Designing a nanobody against a fungal PBDC1 homolog

The site on this target, a fungal homolog of the protein PBDC1, poses a problem of mixed chemistry. Its helices and loops set aliphatic and aromatic side chains beside charged ones, most of them basic. A binder has to cover the greasy surface without stripping water from charges for which it offers no partner.

The target sequence: MSLTQQIDPDNVPNYEDMEKQFAVKAVQHMTVYWSILEKLPGSRLRLTRLDDQIFEHFKREFPDFDPAQELDEDAMKSKQGKEKWRKFSMAYEKGDNKIEDYNFGTMLRKSPKTEYGEKETIFAVRMQFYAIEIARNRAGLNDWIYENAQKEQKKS

The starting binder, a nanobody of 125 residues: QVQLVESGGGSVQAGGSLRLSCAASGSDIIGLTMGWFRQAPGKEREGVAALLSVSGSTYYANSVKGRFTVSLDNAKNTVYLQMNSLKPEDTALYYCAAAGDPFDPSLSPSSYDYWGQGTQVTVSA

Folding the sequences together gives this model.
């Protein structure tokens, strides 16, 4: 609970509580997403009701982004990168374009060529995840996950 | 676009059972969140149950817990609502809904993008 006009000391999480809450939510989201990719090719997947809008918006604001390449984490974490992503994400905060989880945390693979892993994964905001993963999915770059899961089913 | 068609409604005496079906086309339900809703005369549409299809996790309104069960059949692209121990207050038009967000189930109608036409359930005292 927080009164909008005051900072509530009981709602200012300590370091351990923040890390634990973020990790639980991000792992839950990552687990669901990976499960979906194993059961449906990413190229046929929708992640939001606004995927078309997010995809076009992302291409306009990040015209040099190549979904096949490893993410430039330093650029994303730079002052300019953080502000650009904040502006991008805020487009989905309110109104007809609202996405309820637009600013929640999640895990994002650095490259579409790897599984989730300790060194292959970064923390991201949901709108960064949607922009990048929609682009990866539409480029077919995640379809190998489904294909591998199908091969494992046949071995059973 | 997802198209949803409900069936299985009807009239039953209190204490009876009905099974509703929701056949989906246009998309695989495994990549969706599915919900069941109902609207009684003079009331707002309310959430009854939700299903996160990929995991099979289910969520229920308190008024139906222990009496209603959601399930799915991926081969038929169909979601079911088994309704047991029916009460007159369960009388409503029942709707199937699907969300374009496959991550979080919701009992709020505003979270759902696709809707069926509804099937009437009537429970006599």
């Amino acid at each position: 609970m927080s009164l909008t006009q005051q900072i509530d000391p009981d709602n200012v999480p300590n370091y351990e509580d923040m890390e634990k809450q973020f990790a639980v939510k991000a792992v839950q989201h990552m687990t669901v997403y990976w499960s979906i990719l194993e059961k449906l090719p990413g190229s046929r997947l929708r992640l939001t009701r606004l995927d078309d809008q997010i995809f076009e918006h992302f291409k306009r604001e990040f015209p040099d982004f190549d979904p096949a390449q490893e993410l430039d984490e330093d650029a994303m974490k730079s002052k300019q990168g953080k502000e650009k992503w904040r502006k991008f994400s805020m487009a989905y905060e309110k109104g007809d374009n609202k996405i309820e989880d637009y600013n929640f945390g999640t895990m994002l693979r650095k490259s579409p060529k790897t599984e989730y892993g300790e060194k292959e994964t970064i923390f991201a905001v949901r709108m960064q995840f949607y922009a990048i993963e929609i682009a990866r999915n539409r480029a077919g770059l995640n379809d190998w996950i489904y294909e591998n899961a199908q091969k494992e089913q046949k071995k059973s | 676009q997802v198209q949803l068609v409900e069936s299985g409604g009807g009239s039953v005496q209190a204490g009876g059972s009905l099974r509703l079906s929701c056949a989906a086309s246009g998309s695989d339900i495994i990549g969706l969140t599915m919900g069941w809703f109902r609207q009684a005369p003079g009331k707002e549409r309310e959430g009854v149950a939700a299903l996160l299809s990929v995991s099979g996790s289910t969520y229920y309104a308190n008024s139906v817990k222990g009496r209603f069960t959601v399930s799915l059949d991926n081969a038929k692209n169909t979601v079911y609502l088994q309704m047991n121990s029916l009460k007159p207050e369960d009388t409503a038009l029942y709707y199937c809904a699907a969300a374009g967000d496959p991550f979080d189930p919701s009992l709020s109608p505003s979270s759902y993008d696709y809707w069926g036409q509804g099937t009437q359930v009537t429970v006599s005292a």

Every structure and every effect on binding described here is computed, not measured. Residues are numbered sequentially along each chain, without an antibody numbering scheme. All mutations are in the binder, and each mutant is compared with the parent sequence, meaning the best design so far. At the outset, the nanobody has no reliably predicted binding position.

Mutant 1. Gly100 to Ile places a branched side chain in CDR3, where no contacts can yet be assigned. Versus the parent sequence, this mutant is predicted to be the stronger binder, and it becomes the new parent. Ile100 rests against target Arg46 and Thr48. A side chain that reaches this target loop, on a backbone less flexible than glycine's, probably helps the nanobody settle.

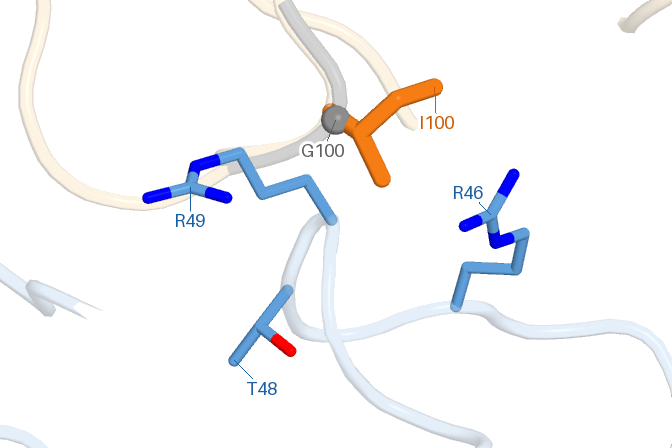
Gly100 to Ile beside target Arg46, Thr48 and Arg49, with the old side chain gray, the new one orange and target residues blue, as in all the close-ups. Dashes in these pictures mark polar contacts in a single prediction; only those that persist from model to model count as bonds in the text.

Mutant 2. Thr58 to Ala trims a CDR2 residue that has no consistent contact with the target. The mutation improves the modelled grip and is carried forward. Ala58 makes no lasting contact either, so the contacts do not explain the gain.

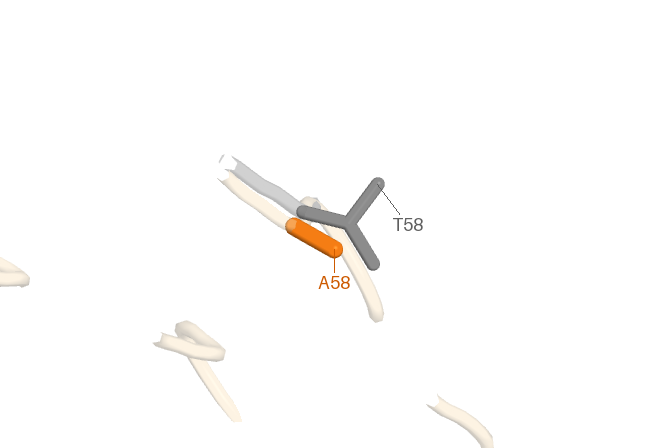
Thr58 to Ala, with no target residue close enough to be drawn.

Mutant 3. Gly31 to Ser alters a CDR1 residue that only grazes target Leu40 and Leu45. In a word, the prediction is worse, so Gly31 stays. Serine brushes the same leucines just as lightly. Perhaps the loop needs a backbone shape that glycine adopts more easily.

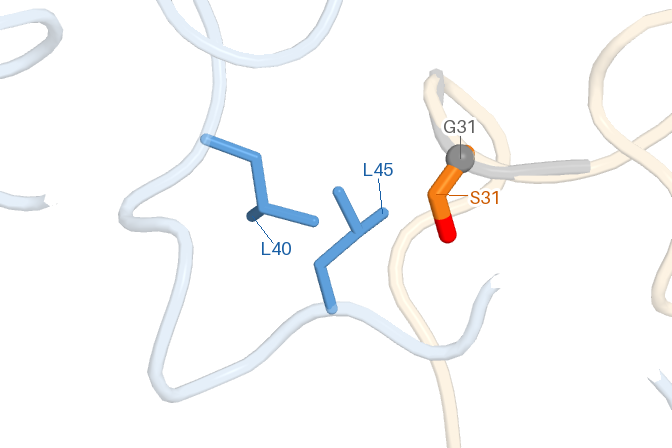
Gly31 to Ser near target Leu40 and Leu45.

Mutant 4. Ser111 to Met lengthens a CDR3 residue that does not regularly touch the target. The computed effect on binding is neutral, and the parent is kept. Met111 does reach target Glu100, but a nonpolar chain lying against a charged residue probably earns little.

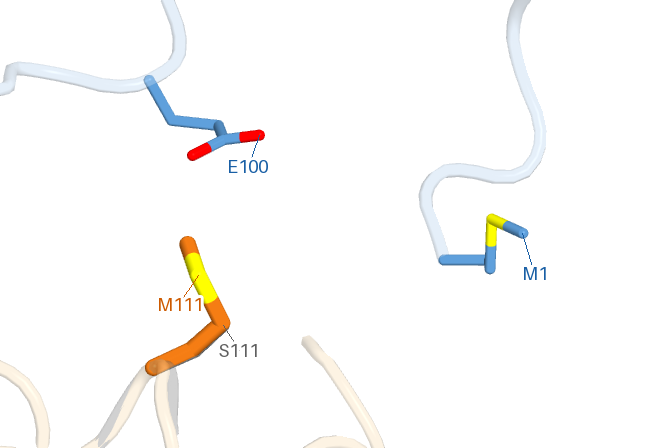
Ser111 to Met, with target Met1 and Glu100.

Mutant 5. Ser106 to Ile replaces a CDR3 residue that hydrogen-bonds to the backbone of target Met1. With this mutation, predicted binding is greatly reduced, and it is discarded. The nanobody no longer has a dependable placement. Isoleucine has no hydroxyl to offer, and its branched bulk may also disturb the loop.

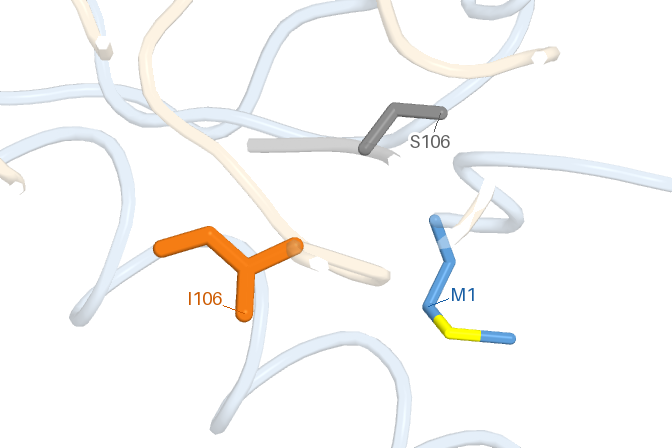
Ser106 to Ile beside target Met1.

Mutant 6. Phe103 to Ile changes the CDR3 ring that nestles among target His29, Val32, Tyr33, Leu47 and Phe129. The short version is likely worse binding, so Phe103 remains. Ile103 keeps most of these neighbors but loses Leu47. Elsewhere, binder Asp113 gains contact with target Arg49, while binder Asp28 leaves target Leu40 and the backbone of binder Val54 loses its hydrogen bond to target Lys39. The smaller side chain seems to fill this hydrophobic pocket less well, with effects that spread to other loops.

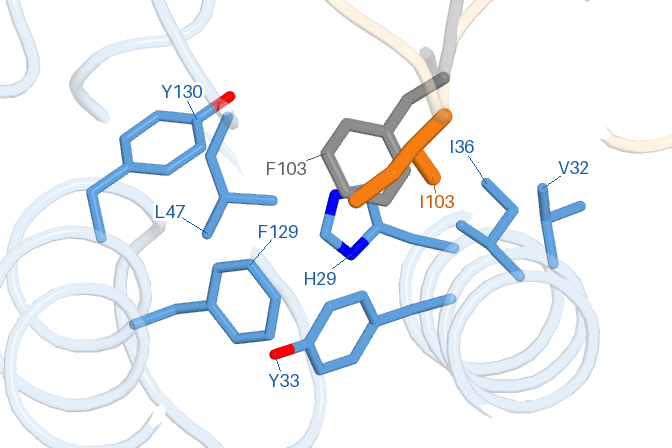
Phe103 to Ile among target His29, Val32, Tyr33, Ile36, Leu47, Phe129 and Tyr130.

Mutant 7. Ile30 to Tyr comes together with Phe103 to Trp. In CDR1, Ile30 lightly touches target Ile36, Lys39 and Leu40, while Phe103 occupies the pocket just described. This mutant is probably a far weaker binder than the parent, and neither mutation is kept. No credible docking position emerges. Either larger ring could crowd the interface, and the pair does not tell us which matters.

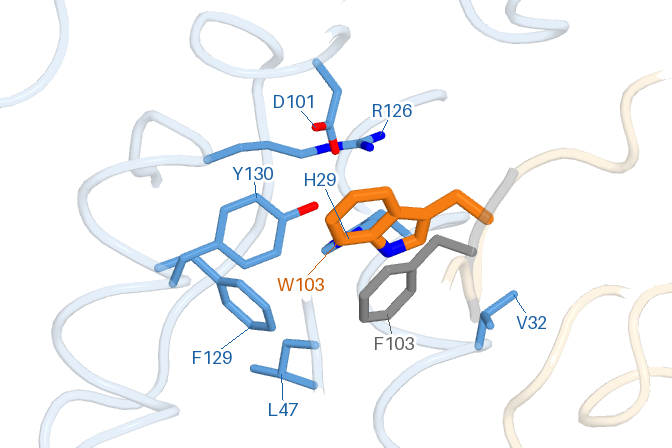
Phe103 to Trp, laid onto the parent's pose, with target His29, Val32, Leu47, Asp101, Arg126, Phe129 and Tyr130.

Mutant 8. Asp104 to Gln removes a charge from CDR3. The aspartate hydrogen-bonds to target Thr4 and forms a salt bridge with Arg126, but also lies near the like charge of target Asp101. The predicted grip is essentially unchanged, so the parent stands. Gln104 has no persistent partner here. Losing the attractions and relieving the repulsion may roughly cancel.

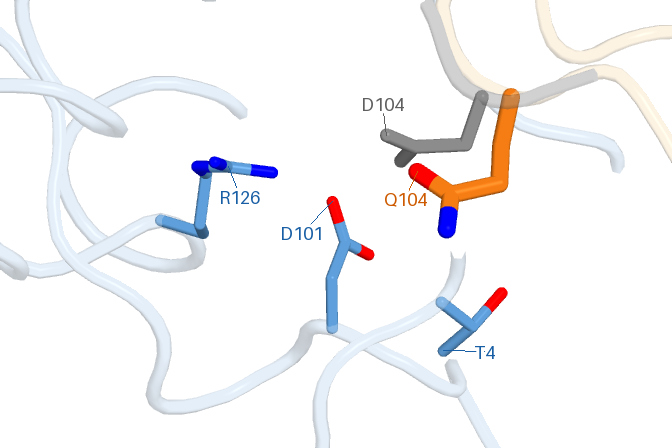
Asp104 to Gln near target Thr4, Asp101 and Arg126.

Mutant 9. Gly31 to Tyr puts an aromatic ring where the glycine skims target Leu40 and Leu45. The prediction is much worse, and Gly31 is retained. The complex loses its well-defined arrangement. Since serine also costs something, this position probably has little room for a side chain, or depends on glycine's backbone freedom.

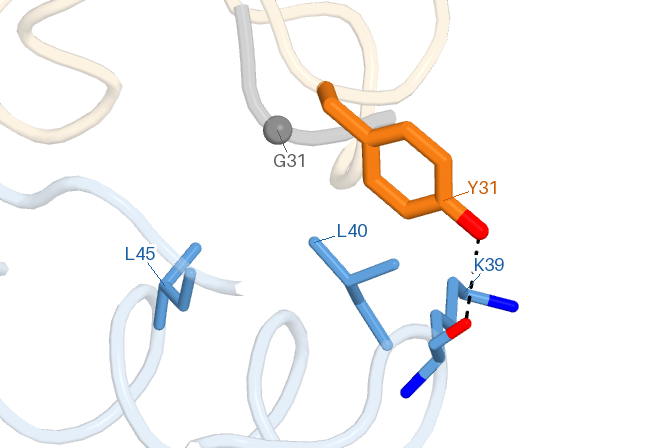
Gly31 to Tyr near target Lys39, Leu40 and Leu45.

Mutant 10. Ile100 to Tyr is paired with Asp104 to Arg. In the current parent, Ile100 lies against target Arg46, Thr48 and Arg49, and Asp104 engages Thr4 and Arg126 close to Asp101. The computed effect is unfavorable, and both mutations are dropped. Tyr100 keeps the same neighbors, whereas Arg104 gives up the aspartate's bonds and approaches the like charge of target Lys25. Binder Phe103 also loses contact with target Phe129. Repulsion is a plausible cause, but tyrosine's share cannot be separated.

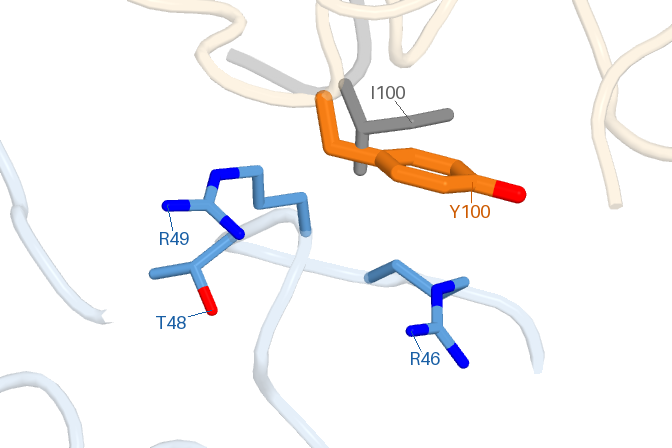
Ile100 to Tyr beside target Arg46, Thr48 and Arg49.

Mutant 11. Val54 to Ala shortens a CDR2 residue that leans on target Ser35, Ile36 and Lys39 and hydrogen-bonds to Lys39 through its backbone. Binding is expected to be reduced, so Val54 stays. Ala54 preserves the hydrogen bond but packs only against Ile36. Valine's methyl groups apparently provide useful coverage of this helix.

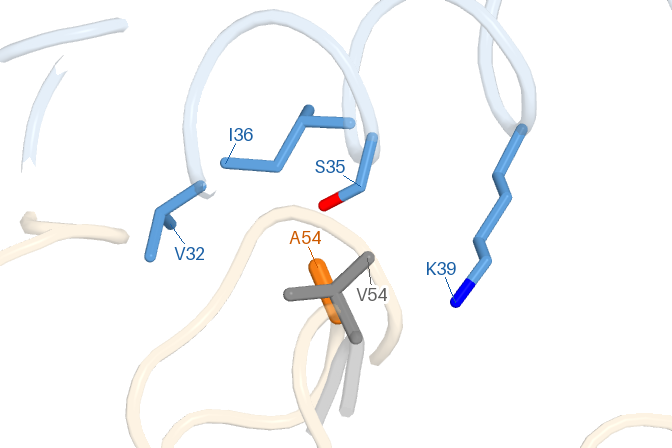
Val54 to Ala against target Val32, Ser35, Ile36 and Lys39.

Mutant 12. Val54 to Pro alters the same residue, with its packing on target Ser35, Ile36 and Lys39 and its backbone bond to Lys39. In short, predicted binding is far worse, and valine is kept again. The nanobody's placement becomes uncertain. Proline restricts the backbone and lacks an amide hydrogen, so it may distort the part of CDR2 that meets the helix.

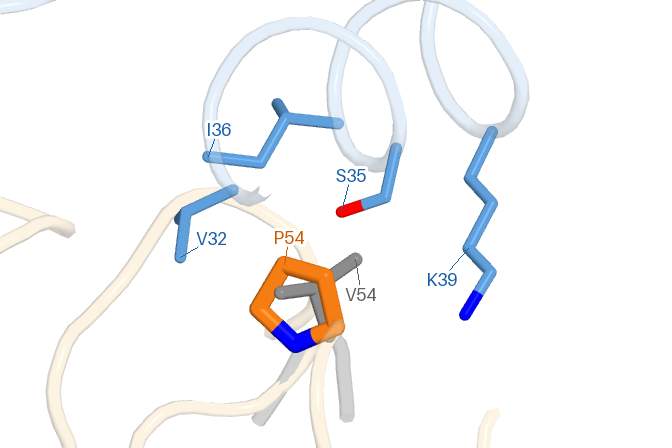
Val54 to Pro against target Val32, Ser35, Ile36 and Lys39.

Mutant 13. Ile100 to Asp is combined with Pro102 to Ala. Ile100 contacts target Arg46, Thr48 and Arg49, and Pro102, also in CDR3, sits against target Ile36 and Leu47. This mutant is predicted to bind far more weakly than the parent and is set aside. It has no trustworthy bound structure. The new charge, the loss of proline's rigidity and packing, or both could be responsible.

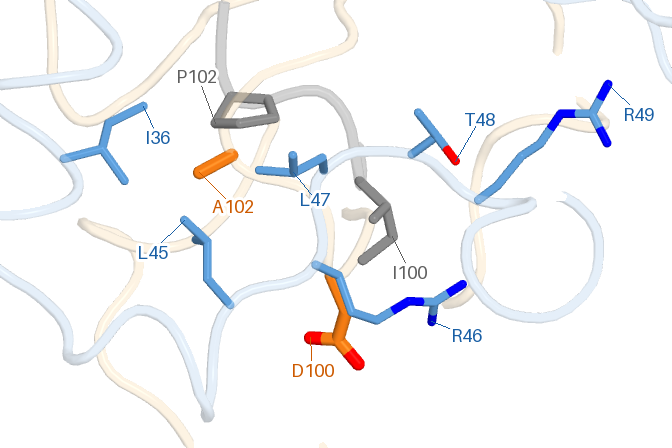
Pro102 to Ala and Ile100 to Asp, with target Ile36, Leu45, Arg46, Leu47, Thr48 and Arg49.

Mutant 14. Ile100 to Asp is combined with Asp104 to Gln. Again, Ile100 starts against target Arg46, Thr48 and Arg49, and Asp104 bonds to Thr4 and Arg126 near Asp101. The pair improves the predicted grip, and this mutant becomes the parent. Asp100 packs against target Arg46 and forms a salt bridge with it, while Gln104 now hydrogen-bonds to target Asp101. Because Asp104 to Gln alone is about neutral, the salt bridge is the likelier source of the gain, although the mutations may cooperate. This also casts suspicion on Pro102 to Ala in mutant 13.

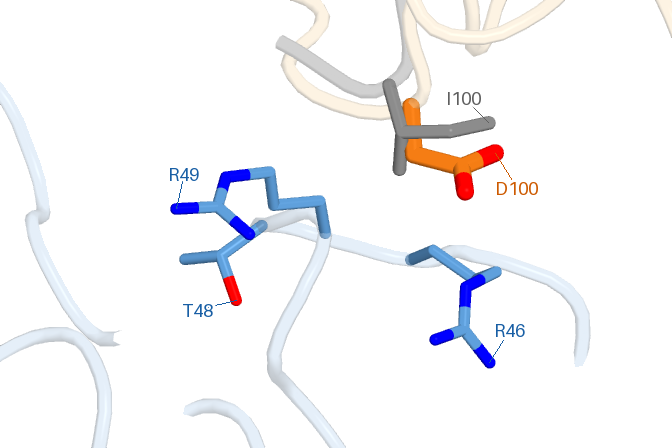
Ile100 to Asp beside target Arg46, Thr48 and Arg49.

Mutant 15. Leu107 to Gly removes a CDR3 side chain with no sustained target contact. The prediction is much worse, so Leu107 is kept. Gly107 has no such contact either, leaving the loss unexplained by the interface. The leucine may support the shape of CDR3 from within the nanobody.

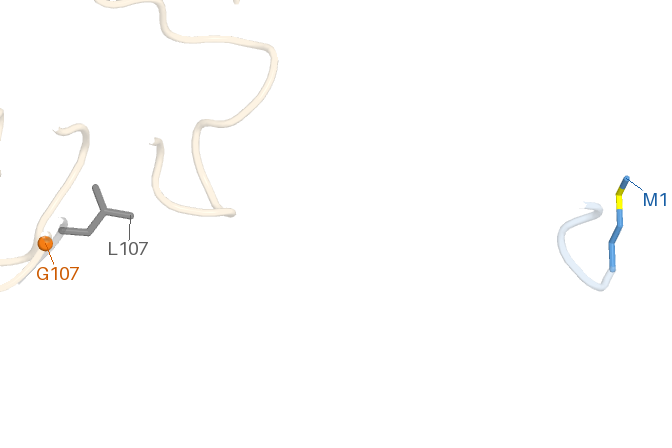
Leu107 to Gly, with target Met1.

Mutant 16. Gln104 to Asn takes a methylene from the side chain that hydrogen-bonds to target Asp101. The computed effect is favorable, and the mutation joins the parent sequence. Asn104 bonds to the same partner, so no new contact accounts for the gain. A shorter amide may make that bond at a smaller cost in flexibility.

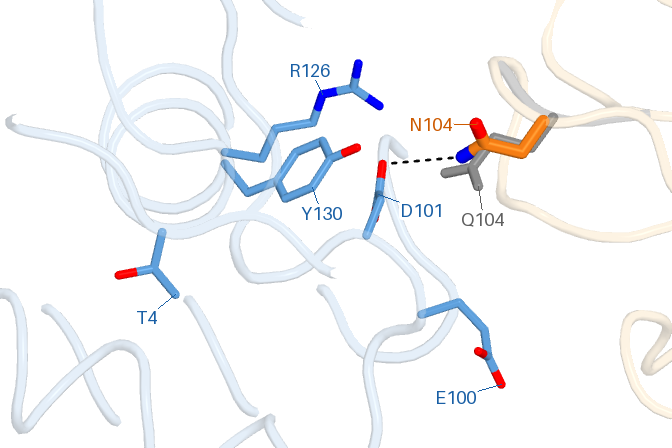
Gln104 to Asn among target Thr4, Glu100, Asp101, Arg126 and Tyr130.

Mutant 17. Pro102 to Phe replaces the compact ring that rests on target Ile36 and Leu47. Predicted binding is sharply reduced, and Pro102 is retained. Phe102 keeps those neighbors and extends to target His29, Val32, Tyr33 and Phe129, and the nanobody shifts. Binder Phe103 loses target Tyr33, Leu47 and Tyr130 and picks up Gln28, while binder Ile30 and Tyr59 gain target Leu40 and Leu3, respectively. The new ring appears to compete with Phe103 for its pocket, and the loop also loses proline's rigidity.

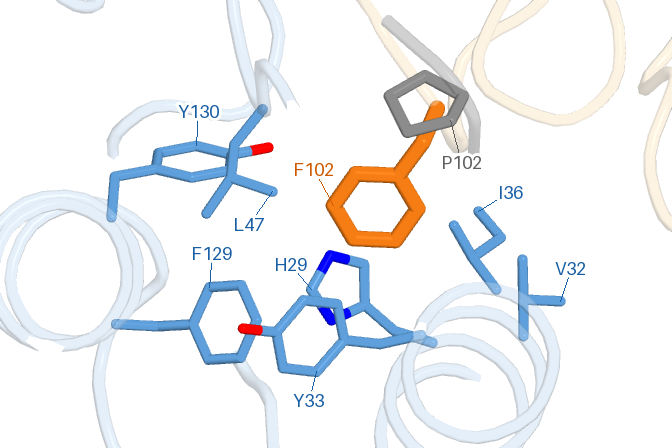
Pro102 to Phe among target His29, Val32, Tyr33, Ile36, Leu47, Phe129 and Tyr130.

The best design overall is mutant 16, which differs from the start by Thr58 to Ala, Gly100 to Asp and Asp104 to Asn. It is predicted to bind far better than the starting nanobody, through a confidently modelled interface.

Its sequence: QVQLVESGGGSVQAGGSLRLSCAASGSDIIGLTMGWFRQAPGKEREGVAALLSVSGSAYYANSVKGRFTVSLDNAKNTVYLQMNSLKPEDTALYYCAAADDPFNPSLSPSSYDYWGQGTQVTVSA

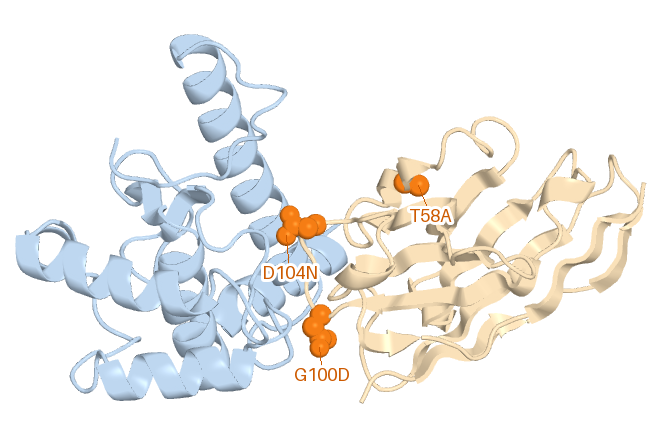
The whole final complex, with the target pale blue, the binder pale orange and the side chains that differ from the start as orange spheres.

For this target, the predictions favor a hydrophobic center with matched polar partners around it. Binder Phe103 fills the pocket of target His29, Val32, Tyr33, Leu47 and Tyr130, and the compact, rigid Pro102 covers Ile36 and Leu47. From CDR2, Leu52 meets target Val32, while the branched Val54 packs along Ser35, Ile36 and Lys39 and keeps its backbone bond to Lys39. From CDR1, Asp28 and Ile30 touch target Leu40 and Lys39, respectively.

Around this center, the preferred design pairs acids with the target's loop arginines: binder Asp100 with Arg46, and binder Asp113 with Arg49, which also bonds to the backbone of binder Ser110. Opposite target Asp101, a short neutral amide at binder position 104 does best among the residues tried.

The predictions also favor keeping Ala58, Ser106 and Leu107, although none is a clear contact in the final interface. They argue against a side chain at binder position 31, alanine or proline at 54, a bulky ring at 102 and a smaller aliphatic residue at 103. Tyr30, Tyr100, Ala102, Trp103 and Arg104 appear only in double mutants predicted to bind worse, so they call for caution, but their individual effects remain unknown.